Mutating a nanobody against a DUF2190 family protein

Target, a DUF2190 family protein from Comamonadaceae: MTALNKDRTTPQRAADLVADPLAAGVVIFAGSMYVLDGLGNATPATADAAKPVRAVARKRSVQAEGDEQCDGAIGCFRFDNSEGGTAITRVHIGANAFAIDDQTVANAGTCIAGVILDVDEQGVWVRIGTRVPVEAGLAP

Starting nanobody binder, numbered sequentially along its chain: QVQLQESGGGLVQPGGSLRLSCAASGSIASMSQLGWYRQPPGKQREWVATIFSGGTIVYADSVKGRFAISRDNAKNTVYLQMNDLKPEDTAVYYCNARRRRAKSWGQGTQVTVSS

The predicted pose of the binder on its target:
């Protein structure tokens, strides 16, 4: 291994845009949260998903119609709140939100959506995706 | 769309137990969450417990350790086992199911804890 002895042209890309191969048979709607399955393929977020939310879909993707990938965005997005004691309130700001479907979050669960930034009567603002890798295997 | 019907309520003495059932007219396996609420006399409806499709269970502080929510997907039924009942547990108990934005409520079953 040798240190550089001349300038390197290092490729770069936008940090907040991703593209992931679609899992077989999935439909992912624009604006929805999605996860990567055990093969690294995009599938809609569900309450029992094993992995954290990967990104928010920027457009509708339908694998059966020939779409090969889901175009995703990492950033801050507003989702629906759950109800009752699982509802996110201001005391949960800074903690993890959990996806309970592809558009709704709660203060507890298995599928981590991201960090709660704010909550109001319209929903919950969540930082989807991470600028720093999340420690693998974390339980909520 | 899913219809819910509670049963199992009744009169019980303090310290007693009851098991509430909530029968669904359709599959509960795909519901993102199932839960129980209650409305005490003269008060607003309050949350009791939730079970998410991923298996996570959350309880209100007032019932934690005394109540247990569970479900039987084969029978499309949600349960609430209530132990060590107190007079303040007196309420109409409602079950609730949610799939995406669609919510369903049962008609309620009365639980009365009285000596």

Every structure and binding outcome here is a prediction drawn from a computer model of the interface, not a measurement.

1. What happens on mutating the binder's Phe52 to Ala, in the CDR2 loop? Prediction: the modelled interface deteriorates sharply. In the starting design, the aromatic ring rests against the target's Thr86, Ile100 and Ala106. With alanine, the binder cannot be placed reliably on the target, so its new contacts are unknown. A lone methyl group is probably too small to cover this largely nonpolar patch.

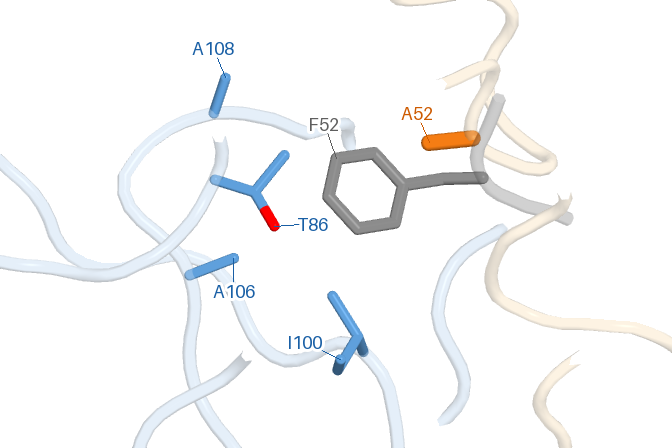
Binder Phe52 to Ala, with the old side chain in gray, the new one in orange and the target's Thr86, Ile100, Ala106 and Ala108 in blue. The close-ups each come from a single predicted structure, whose polar contacts are dashed; only those that persist from model to model count as bonds in the text.

2. How does the binder fare with Ser53 to Tyr, the next position in CDR2? Prediction: the variant underperforms the starting design in silico. The serine only grazes the target's Ala47 and Asp48, and the tyrosine variant has no dependable binding geometry. A rigid aromatic ring may be awkward to accommodate here, although the contacts do not establish a cause.

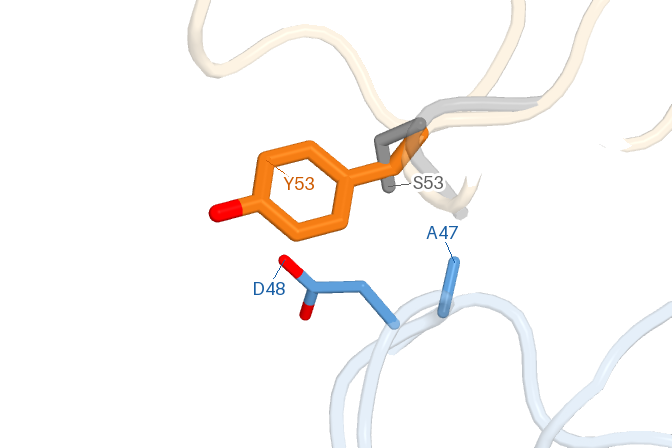
Binder Ser53 to Tyr, overlaid on the earlier design's pose, near the target's Ala47 and Asp48.

3. What is the effect of Gly54 to Gln, also in the binder's CDR2? Prediction: this mutation is expected to be harmful. The glycine lies at the fringe of the interface, just brushing the target's Ala47 and Asp48. Glutamine adds a polar side chain and restricts the backbone, but the variant's placement is too uncertain to show whether either matters.

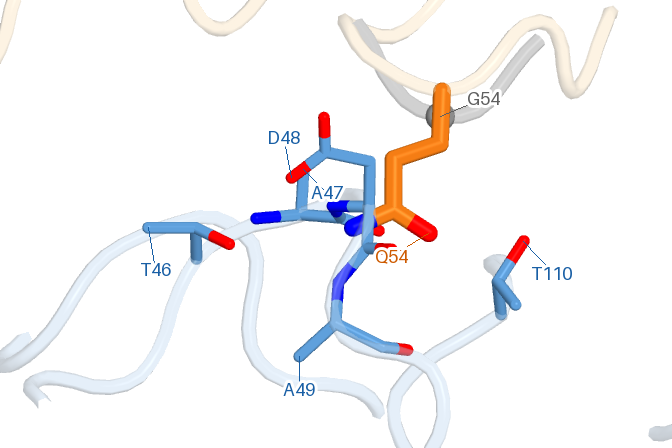
Binder Gly54 to Gln, overlaid on the earlier design's pose, with target residues including Ala47 and Asp48.

4. What follows from changing the binder's Ser32 to Lys, in CDR1? Prediction: the variant falls far behind the starting design in silico. Serine makes light contact with the target's Ile100 and Asp101, whereas no convincing complex emerges with lysine. A positive charge might seem suited to the nearby aspartate, but the long side chain may not fit where serine sits.

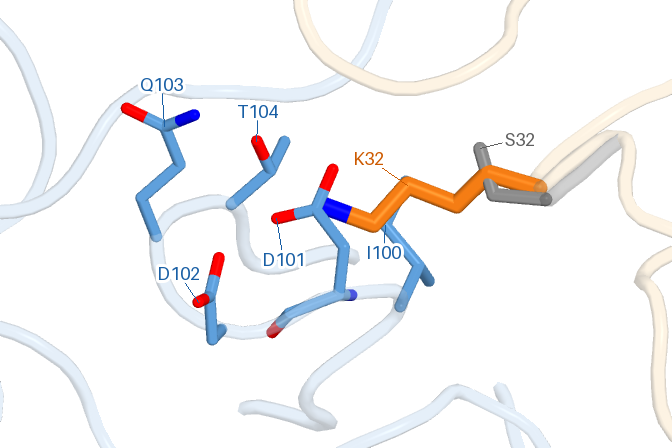
Binder Ser32 to Lys, superimposed on the earlier design's pose, beside the target stretch from Ile100 through Thr104.

5. How does the interface respond to Thr50 to Ile, in the binder's CDR2? Prediction: the mutation is computed to be very harmful. The threonine lies against the target's Thr86, and the isoleucine variant settles into no trustworthy arrangement. Both side chains branch close to the backbone, so the extra bulk or the missing hydroxyl is the likelier cause.

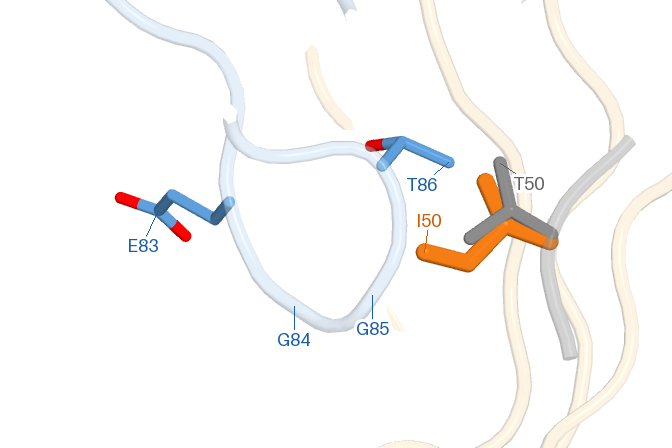
Binder Thr50 to Ile, overlaid on the earlier design's pose, with the target's Glu83, Gly84, Gly85 and Thr86.

6. What does Gly54 to Lys do in the binder's CDR2? Prediction: the modelled interface deteriorates. Glycine's faint contact with the target's Ala47 and Asp48 puts this position near a negative charge, yet the lysine variant cannot be positioned with confidence. As with glutamine, the contacts leave the loss unexplained, and an opposite charge nearby is not enough to prevent it.

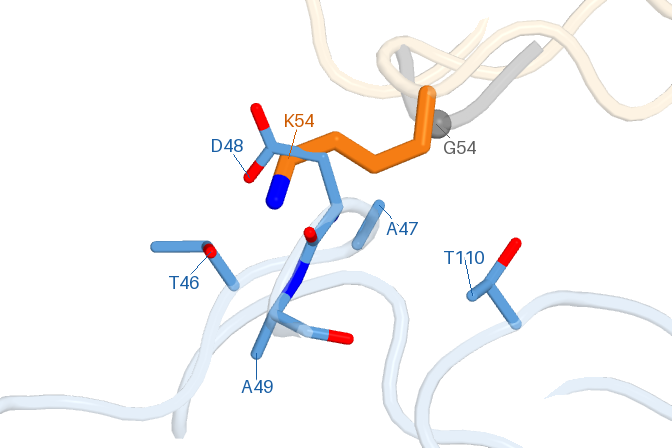
Binder Gly54 to Lys, superimposed on the earlier design's pose, with target residues including Ala47 and Asp48.

7. What comes of mutating the binder's Lys103 to Phe, in CDR3? Prediction: the variant underperforms in silico. The lysine lies alongside the target's Glu83 and forms a salt bridge with it. How the phenylalanine variant would sit is unclear, but an uncharged ring cannot keep that ion pair, which plausibly accounts for the decline.

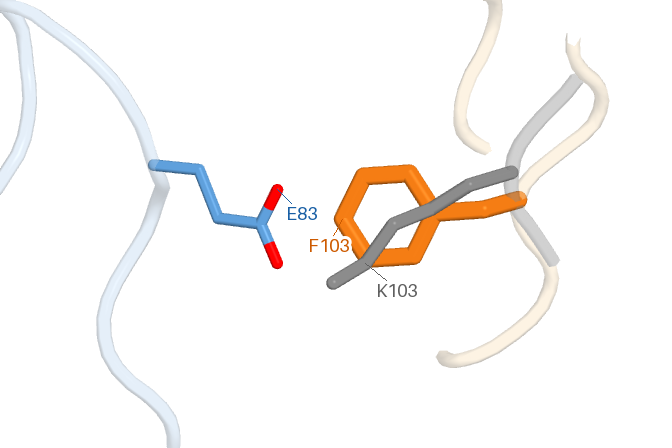
Binder Lys103 to Phe, next to the target's Glu83.

8. How does Val58 to Gln, in the binder's CDR2, compare with the starting design? Prediction: the modelled interface deteriorates greatly. Valine presses against the target's Thr86, while glutamine leaves the binding arrangement unresolved. A compact nonpolar side chain probably suits the threonine's methyl group better than a flexible amide, which needs hydrogen-bond partners when buried. The starting sequence remains the best design so far.

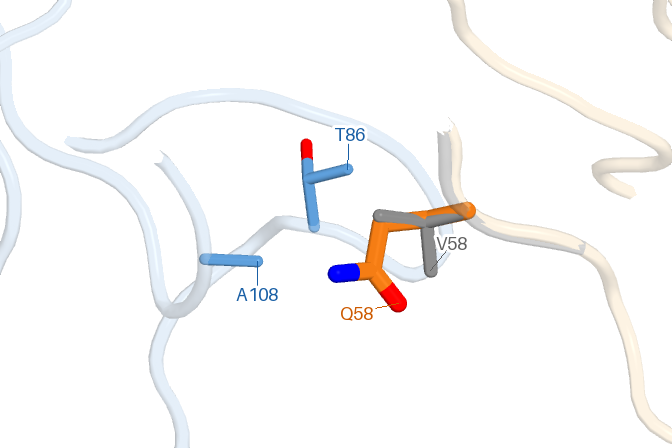
Binder Val58 to Gln, overlaid on the earlier design's pose, with the target's Thr86 and Ala108.

9. What happens with Phe52 to Ile in the binder's CDR2? Prediction: the variant outperforms the starting design in silico and becomes the best design so far. Isoleucine keeps the contacts with the target's Thr86 and Ile100 but gives up Ala106. Meanwhile, the binder's Gln33 gains a hydrogen bond to target Thr86 and a contact with target Ile100. Isoleucine may retain the nonpolar bulk that alanine lacks while letting CDR1 approach more closely than the ring does.

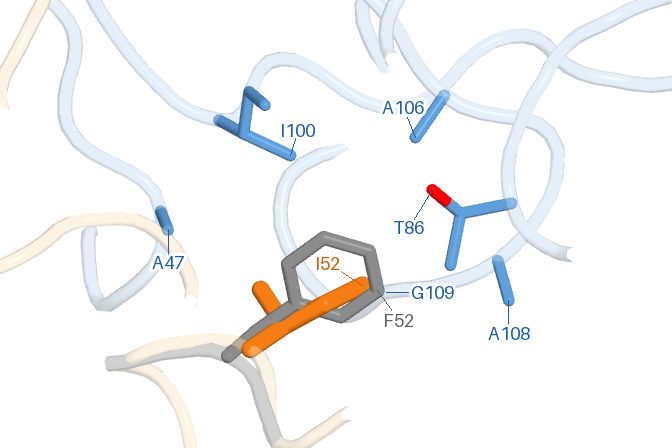
Binder Phe52 to Ile, among target residues including Thr86, Ile100, Ala106 and Ala108.

10. With Ile52 in place, what is the effect of the binder mutation Ser53 to Gly? Prediction: the modelled interface improves, and the mutation is carried forward. Serine skims the target's Ala47, and glycine is likewise only in marginal contact with Ala47 and Asp48. The gains appear next door: the binder's Ile52 reaches target Ala108, and the backbone of binder Gly54 hydrogen-bonds to target Asp48. The loop seems to settle differently, which may explain the benefit.

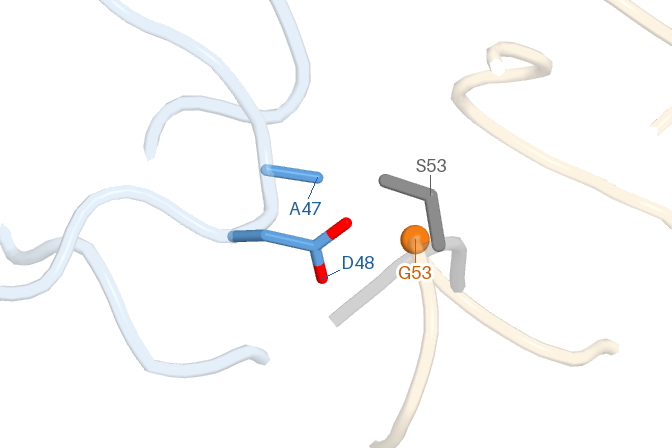
Binder Ser53 to Gly, near the target's Ala47 and Asp48.

11. How does Gly54 to Arg fare in a binder carrying Ile52 and Gly53? Prediction: the mutation is expected to be harmless but brings no clear gain, and it is not kept. Arginine preserves the backbone hydrogen bond to the target's Asp48 and also leans against that residue. Glycine is therefore not essential here. Glutamine and lysine were tried in the starting loop, so the difference could reflect either the side chain or its changed neighbours.

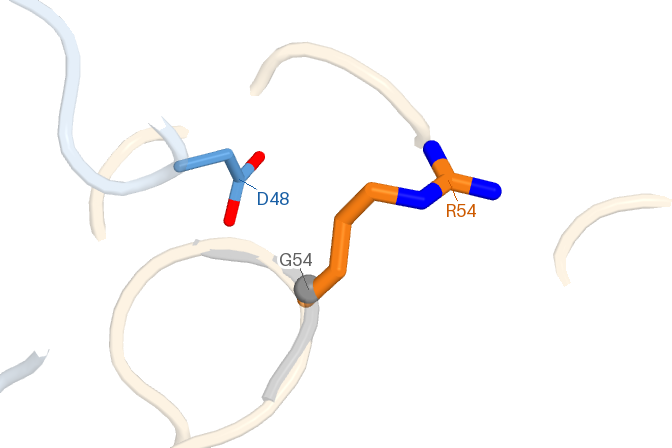
Binder Gly54 to Arg, beside the target's Asp48.

12. What follows from Thr56 to Arg, further along the binder's CDR2? Prediction: in silico, the variant underperforms the best design so far by a wide margin. Threonine sits against the target's Gly109. Arginine contacts target Ala108 instead, and the hydrogen bond from binder Gly54 to target Asp48 disappears. Because a glycine on the target allows close approach, a short partner may fit where a long, charged one displaces the loop.

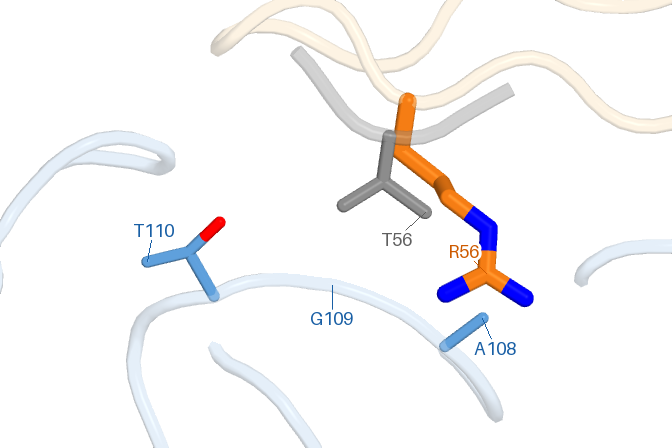
Binder Thr56 to Arg, with the target's Ala108, Gly109 and Thr110.

13. What does changing the binder's Ile52 to Leu do? Prediction: the modelled interface fares about the same, so isoleucine stays. Leucine still covers the target's Thr86 and Ile100 but loses Ala108, and binder Gly54 loses its hydrogen bond to target Asp48. In exchange, binder Gln33 contacts target Ser82 and hydrogen-bonds to the backbone of target Glu83. These shifts appear to cancel, suggesting that either medium-sized aliphatic residue suits the patch.

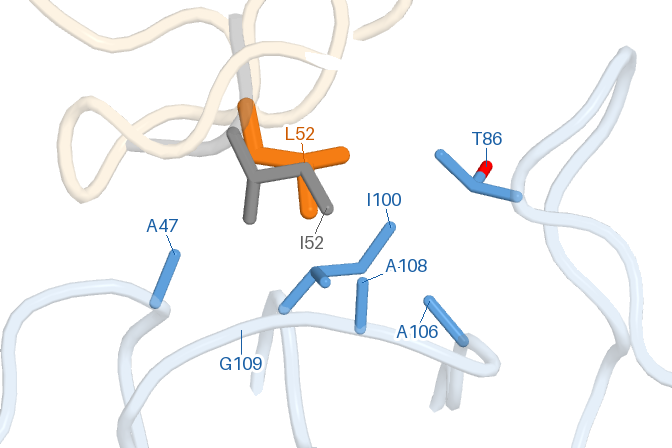
Binder Ile52 to Leu, among target residues including Thr86, Ile100 and Ala108.

14. How does the binder respond to Gly53 to Arg in CDR2? Prediction: the variant is roughly level with the best design so far in silico, and glycine is retained. Where glycine hardly meets the target, arginine contacts its Thr46, Ala47 and Asp48, forming a salt bridge with the aspartate. The backbone hydrogen bond from binder Gly54 to that aspartate is lost, perhaps offsetting the gain. Since a large residue can fit here, size alone is unlikely to explain the earlier tyrosine result.

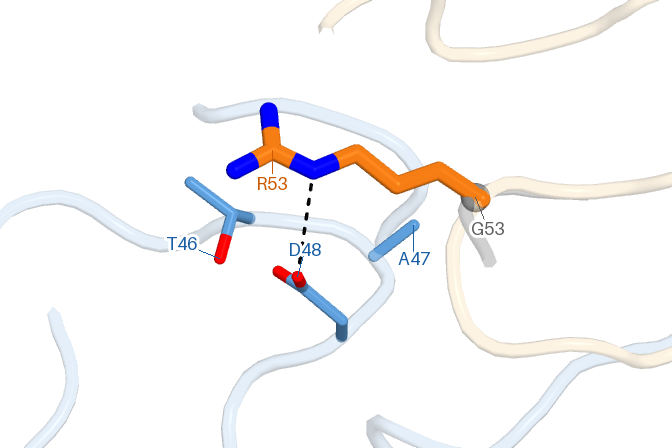
Binder Gly53 to Arg, with the target's Thr46, Ala47 and Asp48.

15. What comes of Arg98 to Lys in the binder's CDR3? Prediction: the mutation is computed to be harmful and is set aside. Arginine lightly touches the target's Asn81, Ser82, Glu83 and Thr104, whereas lysine brushes only Thr104. Binder Tyr37 also loses its contact with target Gly84, and binder Gly54 its hydrogen bond to target Asp48. The charge is unchanged, so arginine's reach and broad guanidinium group probably help seat the binder.

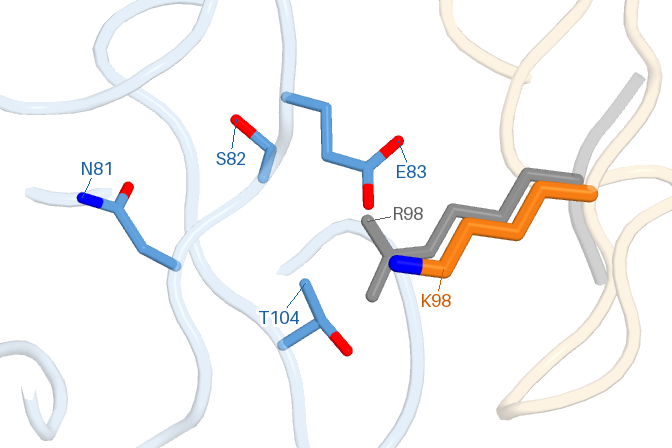
Binder Arg98 to Lys, with the target's Asn81, Ser82, Glu83 and Thr104.

16. What is the effect of Gln33 to Leu in the binder's CDR1? Prediction: the mutation is expected to be helpful, and it is kept. Glutamine hydrogen-bonds to the target's Thr86 and rests on its Ile100. Leucine gives up that bond, keeps the Ile100 contact and also meets target Glu83. Binder Arg98 gains a salt bridge to that glutamate, while binder Gly54 loses its hydrogen bond to target Asp48. Nonpolar packing and the new ion pair apparently outweigh the lost bonds.

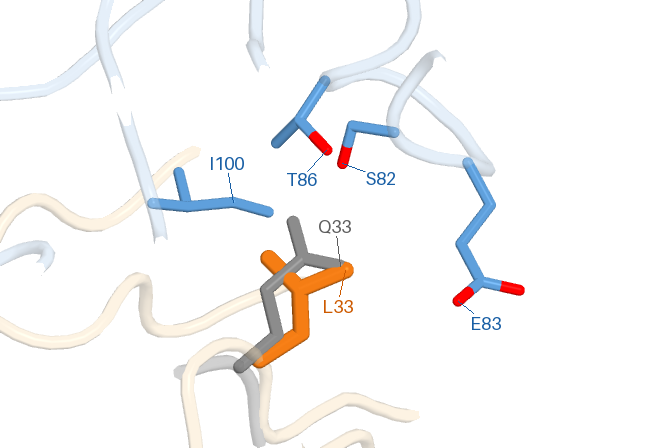
Binder Gln33 to Leu, with the target's Ser82, Glu83, Thr86 and Ile100.

The best design overall combines Phe52 to Ile, Ser53 to Gly and Gln33 to Leu. It far outperforms the starting nanobody in silico, and its interface is modelled with confidence.

Final sequence: QVQLQESGGGLVQPGGSLRLSCAASGSIASMSLLGWYRQPPGKQREWVATIIGGGTIVYADSVKGRFAISRDNAKNTVYLQMNDLKPEDTAVYYCNARRRRAKSWGQGTQVTVSS

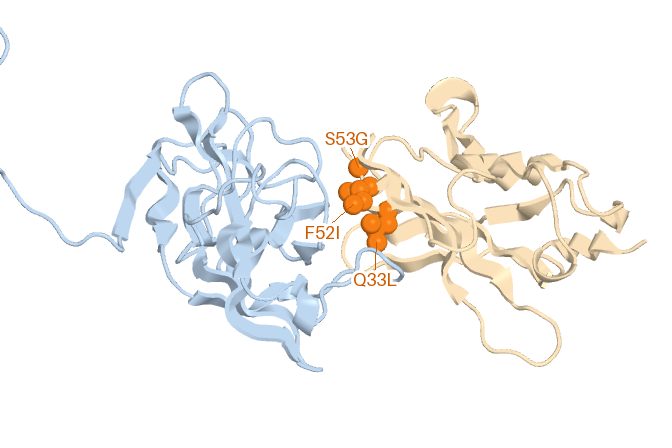
The whole final complex, with the target in pale blue, the binder in pale orange and the side chains that differ from the start as orange spheres.

The predictions favor a binder that covers the target's Thr86 and Ile100 with medium-sized aliphatic side chains: isoleucine or leucine at binder position 52, and leucine at 33. Compact binder residues surround them, with Ser32 on target Ile100, Thr50 and Val58 on target Thr86, and Thr56 on target Gly109. The binder's framework aromatics Tyr37 and Trp47 lie against target Gly84, although no variant tests them. Glycine is favored over serine at binder position 53, and in that remodelled loop arginine is tolerated at 53 or 54 without clear benefit.

Opposite the target's acidic residues, the predictions favor a positively charged CDR3. Binder Arg98 and Lys103 form salt bridges with target Glu83, while the untested binder Arg100 and Arg101 pair with target Asp102 and Asp80, respectively. On the binder, the predictions weigh most heavily against alanine at 52 and the larger replacements tried at 32, 50, 56 and 58. They also disfavor lysine at 98, phenylalanine at 103 and, at least in the starting loop, tyrosine at 53 and glutamine or lysine at 54.